Designing a minibinder against RecQ-mediated genome instability protein 2

How can a small protein cover a surface where oily and aromatic side chains lie among charges of both signs? It has to shield the nonpolar parts from water without leaving polar groups buried and unpaired. That is the task for a 69-residue minibinder at this site on RecQ-mediated genome instability protein 2 from Prunus. All structures and binding effects described here are computed, not measured.

Target sequence: MDYNLAALKLLCVQLKDAQETSSENAMELHNIIFQRAWLQGILVHVSADGECLYLDDGTGVIELSLRPEFRGRPWNIGMYVMVVGRYMVRTDEPPMIQVHKMVDLSASPDREAMWYLEVLEAYKIFYRPLMEGPV

Starting binder sequence: EIYFMDFFTVEELEIMKAKAPPELAPILDEMIELKRAFDRGEAGPNVEEQDDRFIELFLARGEGLAAAQ

Each mutant changes one binder residue in the best design so far and is compared with that design.

1. Problem: Glutamate 12, in the binder's first helix, lies against target Lys16 and forms a salt bridge with it. What follows from changing glutamate 12 to arginine? Solution: Computed binding goes down, and glutamate stays. Arginine sets its positive charge near target Lys16, which also loses a hydrogen bond to the backbone of binder Phe7. Trading attraction for repulsion is the likely cost.

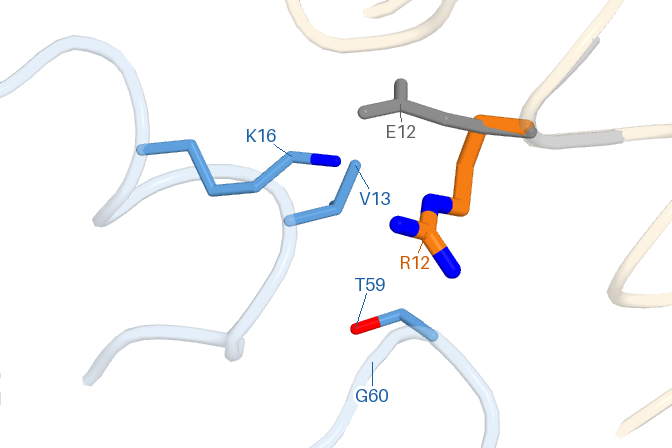
Glutamate 12 to arginine, with the old side chain gray, the new one orange, and target residues including Val13 and Lys16 blue. Here and below, any dashes link polar atoms that lie close in one sampled model; the text counts only contacts that most of the models share.

2. Problem: Phenylalanine 4, in the binder's opening loop, touches target Leu11, Leu120 and Tyr123, and its backbone hydrogen-bonds to that tyrosine. How does phenylalanine 4 to methionine fare? Solution: It is predicted to be very harmful and is dropped. The mutant cannot be placed reliably on the target. A flexible chain may be a poor substitute for a broad, rigid ring.

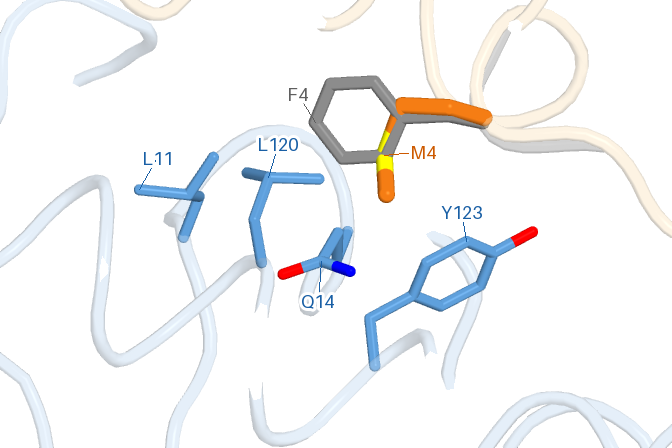
Phenylalanine 4 to methionine, overlaid on the earlier design's pose, with target Leu11, Leu120 and Tyr123.

3. Problem: Return to binder glutamate 12 and its salt bridge with target Lys16. What does glutamate 12 to aspartate do? Solution: Computed binding goes up, and aspartate is carried forward. It keeps the salt bridge and also touches target Val13, although binder Phe7 loses its backbone hydrogen bond to target Lys16. The shorter acid probably holds the same charge in a snugger position.

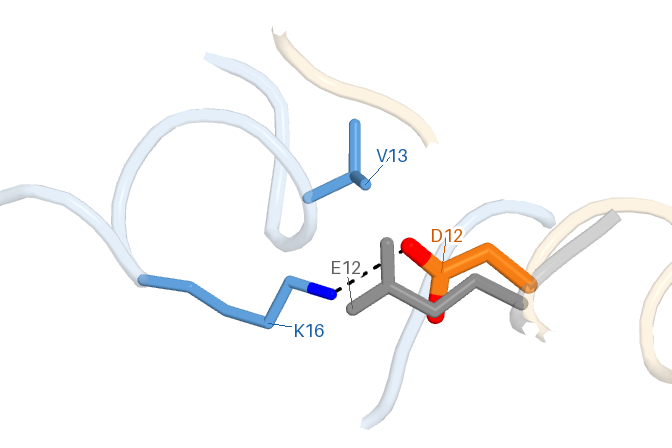
Glutamate 12 to aspartate, with target Val13 and Lys16.

4. Problem: In the opening loop, binder tyrosine 3 rests on target Arg128. What is the effect of tyrosine 3 to phenylalanine? Solution: The mutation is predicted to be harmless but no improvement, so tyrosine remains. The new ring only grazes target Tyr123. Salt bridges from binder Glu48 to target Arg128 and from binder Asp52 to target Lys124 disappear, which suggests that they contribute little.

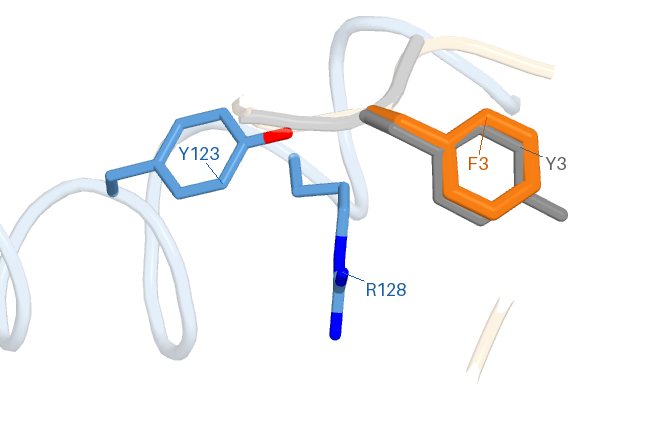
Tyrosine 3 to phenylalanine, with target Tyr123 and Arg128.

5. Problem: Leucine 59, in the binder's third helix, sits against Tyr116, Leu117 and Leu120 of a target helix. How does leucine 59 to tyrosine compare? Solution: It is computed to be strongly unfavorable, and leucine stays. Tyrosine keeps both target leucines but leaves target Tyr116, which binder Leu65 now touches. The binder's opening loop also loses contacts with target Leu11, Arg128 and Met131, so the larger ring may shift the whole binder.

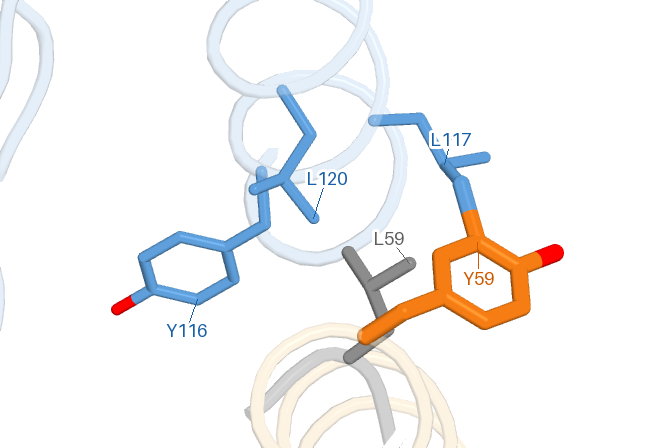
Leucine 59 to tyrosine, with target Tyr116, Leu117 and Leu120.

6. Problem: Binder phenylalanine 8, also in the opening loop, touches target Val13. What comes of phenylalanine 8 to isoleucine? Solution: Computed binding goes down sharply, and the mutant is discarded. No dependable bound arrangement emerges. The ring's modest target contact hardly explains so large an effect; perhaps it also supports the loop's shape.

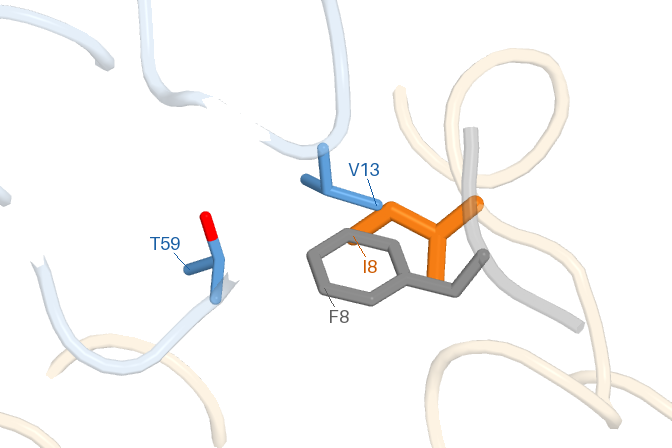
Phenylalanine 8 to isoleucine, with target Val13 and Thr59.

7. Problem: Binder aspartate 12 touches target Val13 and pairs with target Lys16. What about aspartate 12 to histidine? Solution: This is expected to hurt badly, so aspartate stays. The binder's placement becomes uncertain. Histidine is bulkier and mostly neutral, and the residues tried here together suggest a need for negative charge opposite the lysine.

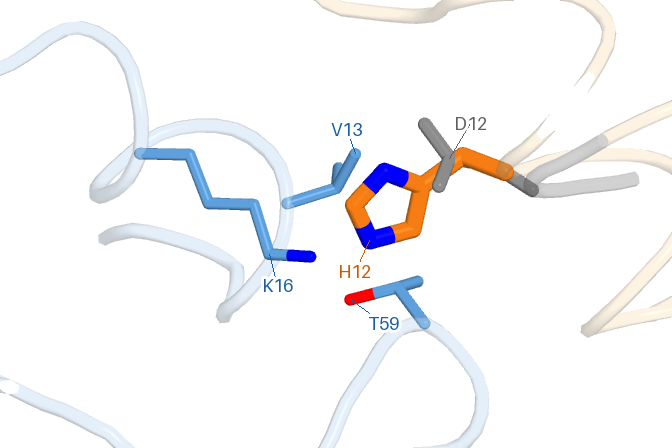
Aspartate 12 to histidine, with target Val13, Lys16 and Thr59.

8. Problem: Glutamate 1, at the tip of the binder's opening loop, lies near target Glu132. What does glutamate 1 to proline do? Solution: The mutation is predicted to be helpful and is kept. Proline rests against target Glu132, and binder Ile55 gains contact with target Lys124. Relief of repulsion between the acids is a likely reason, and proline may also steady the chain end.

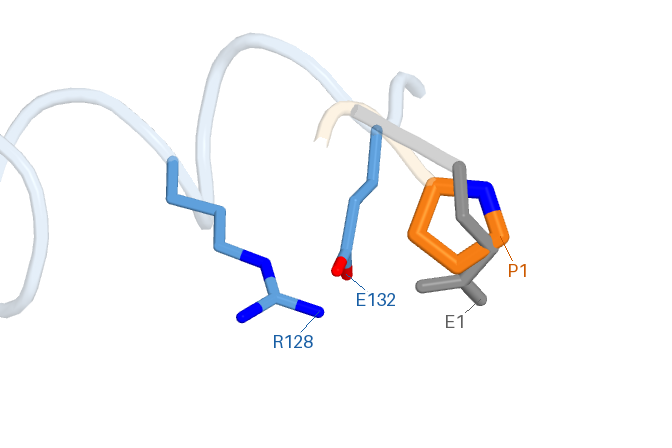
Glutamate 1 to proline, with target Arg128 and Glu132.

9. Problem: With binder Pro1 in place, leucine 59 still meets target Tyr116, Leu117 and Leu120. How does leucine 59 to tyrosine fare in this setting? Solution: Computed binding again goes down steeply, and leucine is retained. Tyrosine touches only target Leu117. Binder Gln69 gains a hydrogen bond to target Glu112, but the salt bridges to target Lys124 and Arg128 are lost. The repeated result suggests that tyrosine itself fits poorly here.

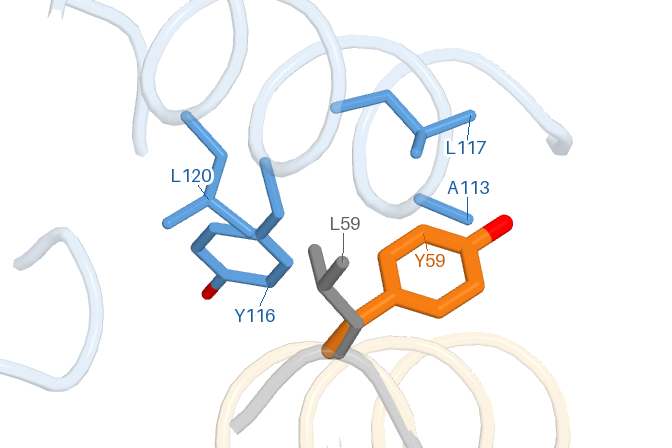
Leucine 59 to tyrosine, with target Ala113, Tyr116, Leu117 and Leu120.

10. Problem: Phenylalanine 7, in the binder's opening loop, lies among target Gln14, His30, Tyr123 and Met131. What follows from phenylalanine 7 to tyrosine? Solution: It is computed to be unfavorable and is not kept. The ring loses target Met131 while holding its other partners, and binder Tyr3 and Phe4 lose target Arg128 and Leu11, respectively. Making room for the hydroxyl probably displaces the loop.

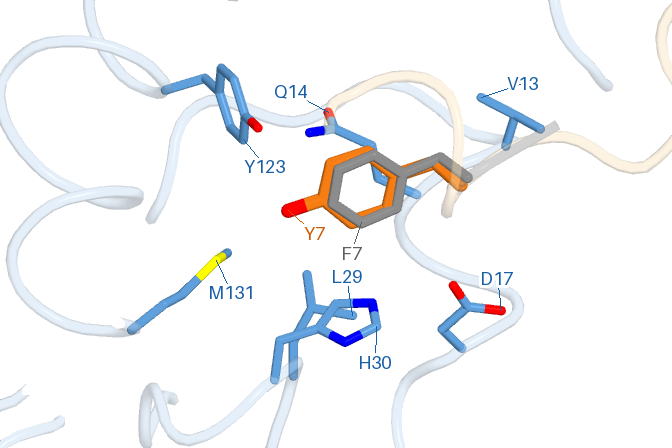
Phenylalanine 7 to tyrosine, with target residues including Gln14, His30, Tyr123 and Met131.

11. Problem: Aspartate 51, in the binder's third helix, lightly brushes target Tyr123 and Arg128. What is the effect of aspartate 51 to threonine? Solution: The mutation is predicted to be very harmful, so aspartate remains. The modelled complex is too uncertain to read, and the old contacts do not explain the result. Threonine, which branches close to the backbone, may unsettle the helix.

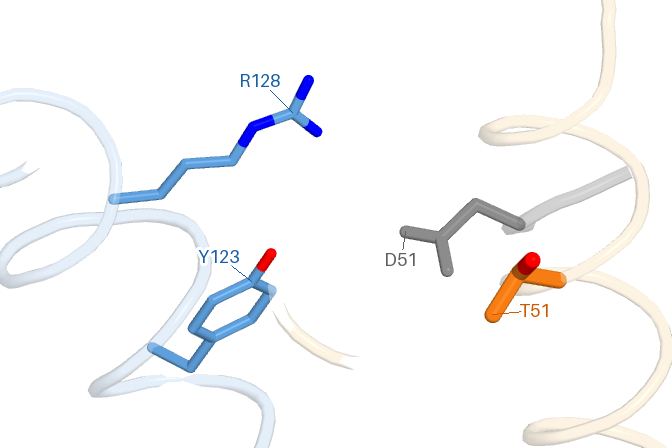
Aspartate 51 to threonine, overlaid on the earlier design's pose, with target Tyr123 and Arg128.

12. Problem: From the third helix, binder arginine 61 hydrogen-bonds to the backbone of Gly58 in a target loop. How does arginine 61 to tyrosine compare? Solution: It is computed to be favorable and joins the best design so far. Tyrosine keeps the hydrogen bond and also lies against the glycine. Binder Ala66 now reaches target Glu112 and Ala113, and binder Gln69 reaches target Ile42, while binder Asp52 loses its salt bridge. The ring may help seat the binder's tail end.

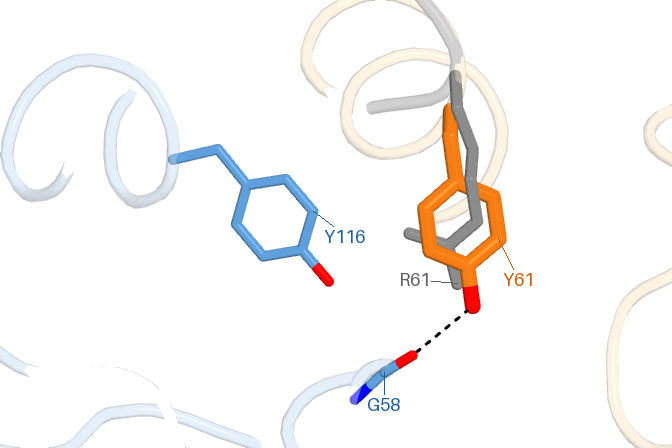
Arginine 61 to tyrosine, with target Gly58 and Tyr116.

13. Problem: Binder phenylalanine 4 still contacts target Leu11, Leu120 and Tyr123, with a backbone hydrogen bond to the last. What comes of phenylalanine 4 to isoleucine? Solution: Computed binding goes down, and phenylalanine stays. Isoleucine loses target Leu11 and the hydrogen bond. Binder Pro1 gains contacts, but binder Ile2 and Phe7 both leave target Met131. As with methionine, a nonpolar chain apparently cannot replace the ring's shape.

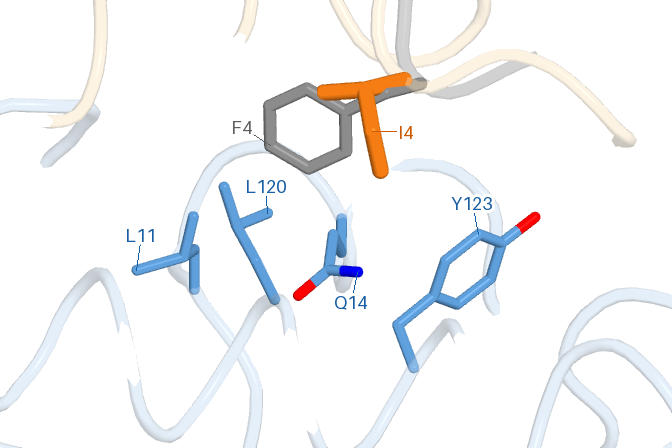
Phenylalanine 4 to isoleucine, with target Leu11, Gln14, Leu120 and Tyr123.

14. Problem: Glycine 62, in the binder's third helix, scarcely reaches target Tyr116. What does glycine 62 to leucine do? Solution: It is expected to hurt and is set aside. Leucine does contact target Tyr116, but binder Phe58 and Leu59 both lose that partner. The added bulk seems to crowd out more useful contacts.

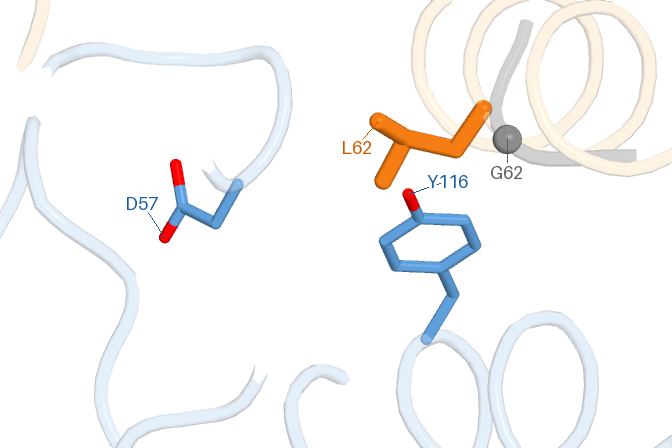
Glycine 62 to leucine, with target Asp57 and Tyr116.

15. Problem: Glutamine 69, the binder's last residue, leans on target Ile42 and Glu112. What about glutamine 69 to asparagine? Solution: Computed binding is about unchanged, and glutamine is retained. The shorter amide exchanges that packing for a hydrogen bond to target Glu112, plausibly an even trade.

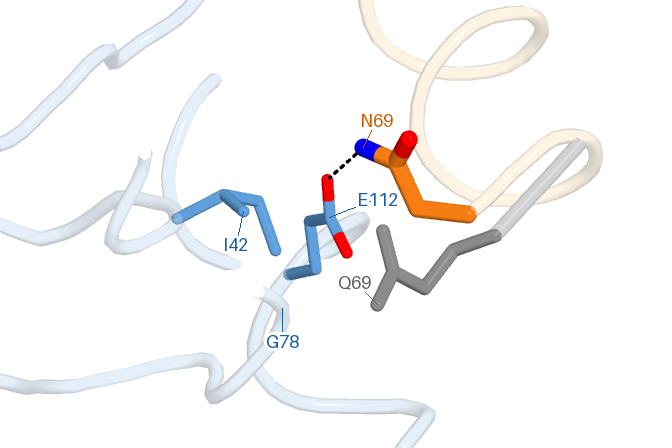
Glutamine 69 to asparagine, with target Ile42, Gly78 and Glu112.

16. Problem: Phenylalanine 58, in the binder's third helix, touches target Leu11, Thr59, Tyr116 and Leu120. How does phenylalanine 58 to tyrosine fare? Solution: The mutation is predicted to be harmful and is dropped. Tyrosine hydrogen-bonds to the backbone of target Tyr116 but loses target Thr59 and Leu120. The new bond probably fails to repay the lost packing and the cost of taking a hydroxyl out of water.

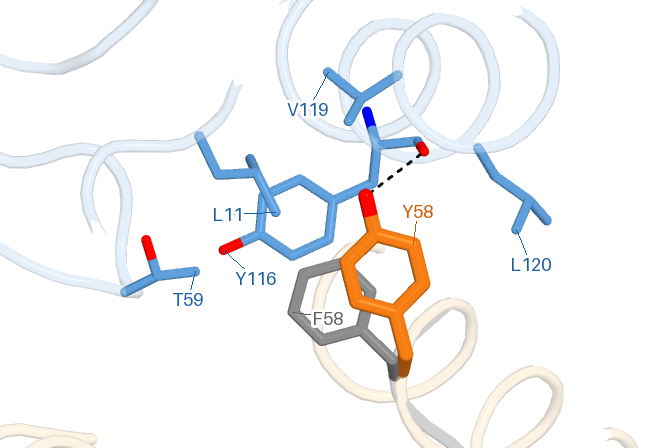
Phenylalanine 58 to tyrosine, with target Leu11, Thr59, Tyr116 and Leu120.

17. Problem: Asparagine 46, in a binder loop, has no lasting contact with the target. What follows from asparagine 46 to arginine? Solution: Computed binding stays about level, so asparagine remains. Arginine finds no steady partner either, presumably because this position lies away from the interface.

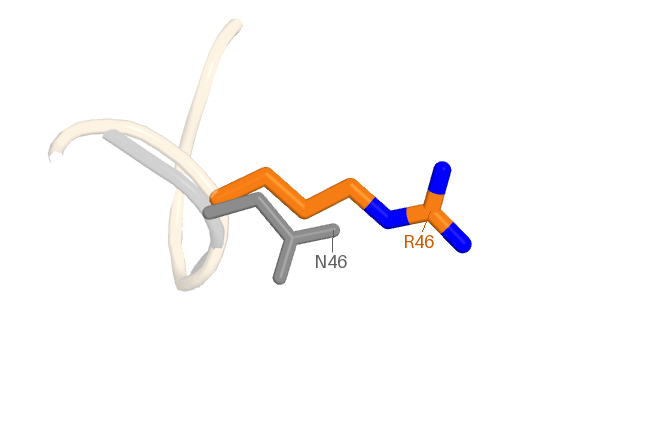
Asparagine 46 to arginine, with no target residue near enough to be drawn.

The best design overall carries glutamate 1 to proline, glutamate 12 to aspartate and arginine 61 to tyrosine. Its computed binding is far better than that of the starting design, and its interface is predicted with confidence.

Final binder sequence: PIYFMDFFTVEDLEIMKAKAPPELAPILDEMIELKRAFDRGEAGPNVEEQDDRFIELFLAYGEGLAAAQ

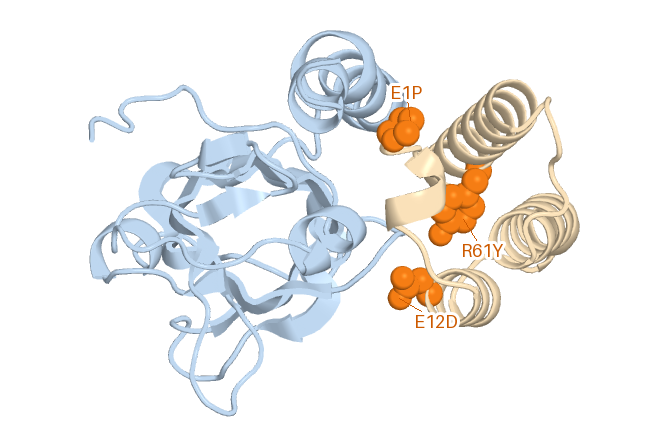
The whole final complex, with the target pale blue, the binder pale orange, and side chains that differ from the start as orange spheres.

What does this target want from a binder? The predictions favor closely fitted nonpolar side chains over target Leu11, Tyr116, Leu117, Leu120 and Tyr123. Binder Phe4, Phe7, Phe58 and Leu59 carry this part of the interface, with binder Phe8 nearby on target Val13. Around it, the predictions favor a short acid at binder position 12 facing target Lys16, proline rather than glutamate at position 1 beside target Glu132, and tyrosine at position 61, where it both touches and hydrogen-bonds to target Gly58.

Within the binder, the predictions argue against replacing the rings at positions 4 and 8 with aliphatic chains, putting tyrosine at 7, 58 or 59, removing the negative charge at 12, or adding bulk at 62. They also favor keeping Asp51 despite its faint contact with the target. Positions 3, 46 and 69 appear to tolerate the replacements tried, with no predicted gain.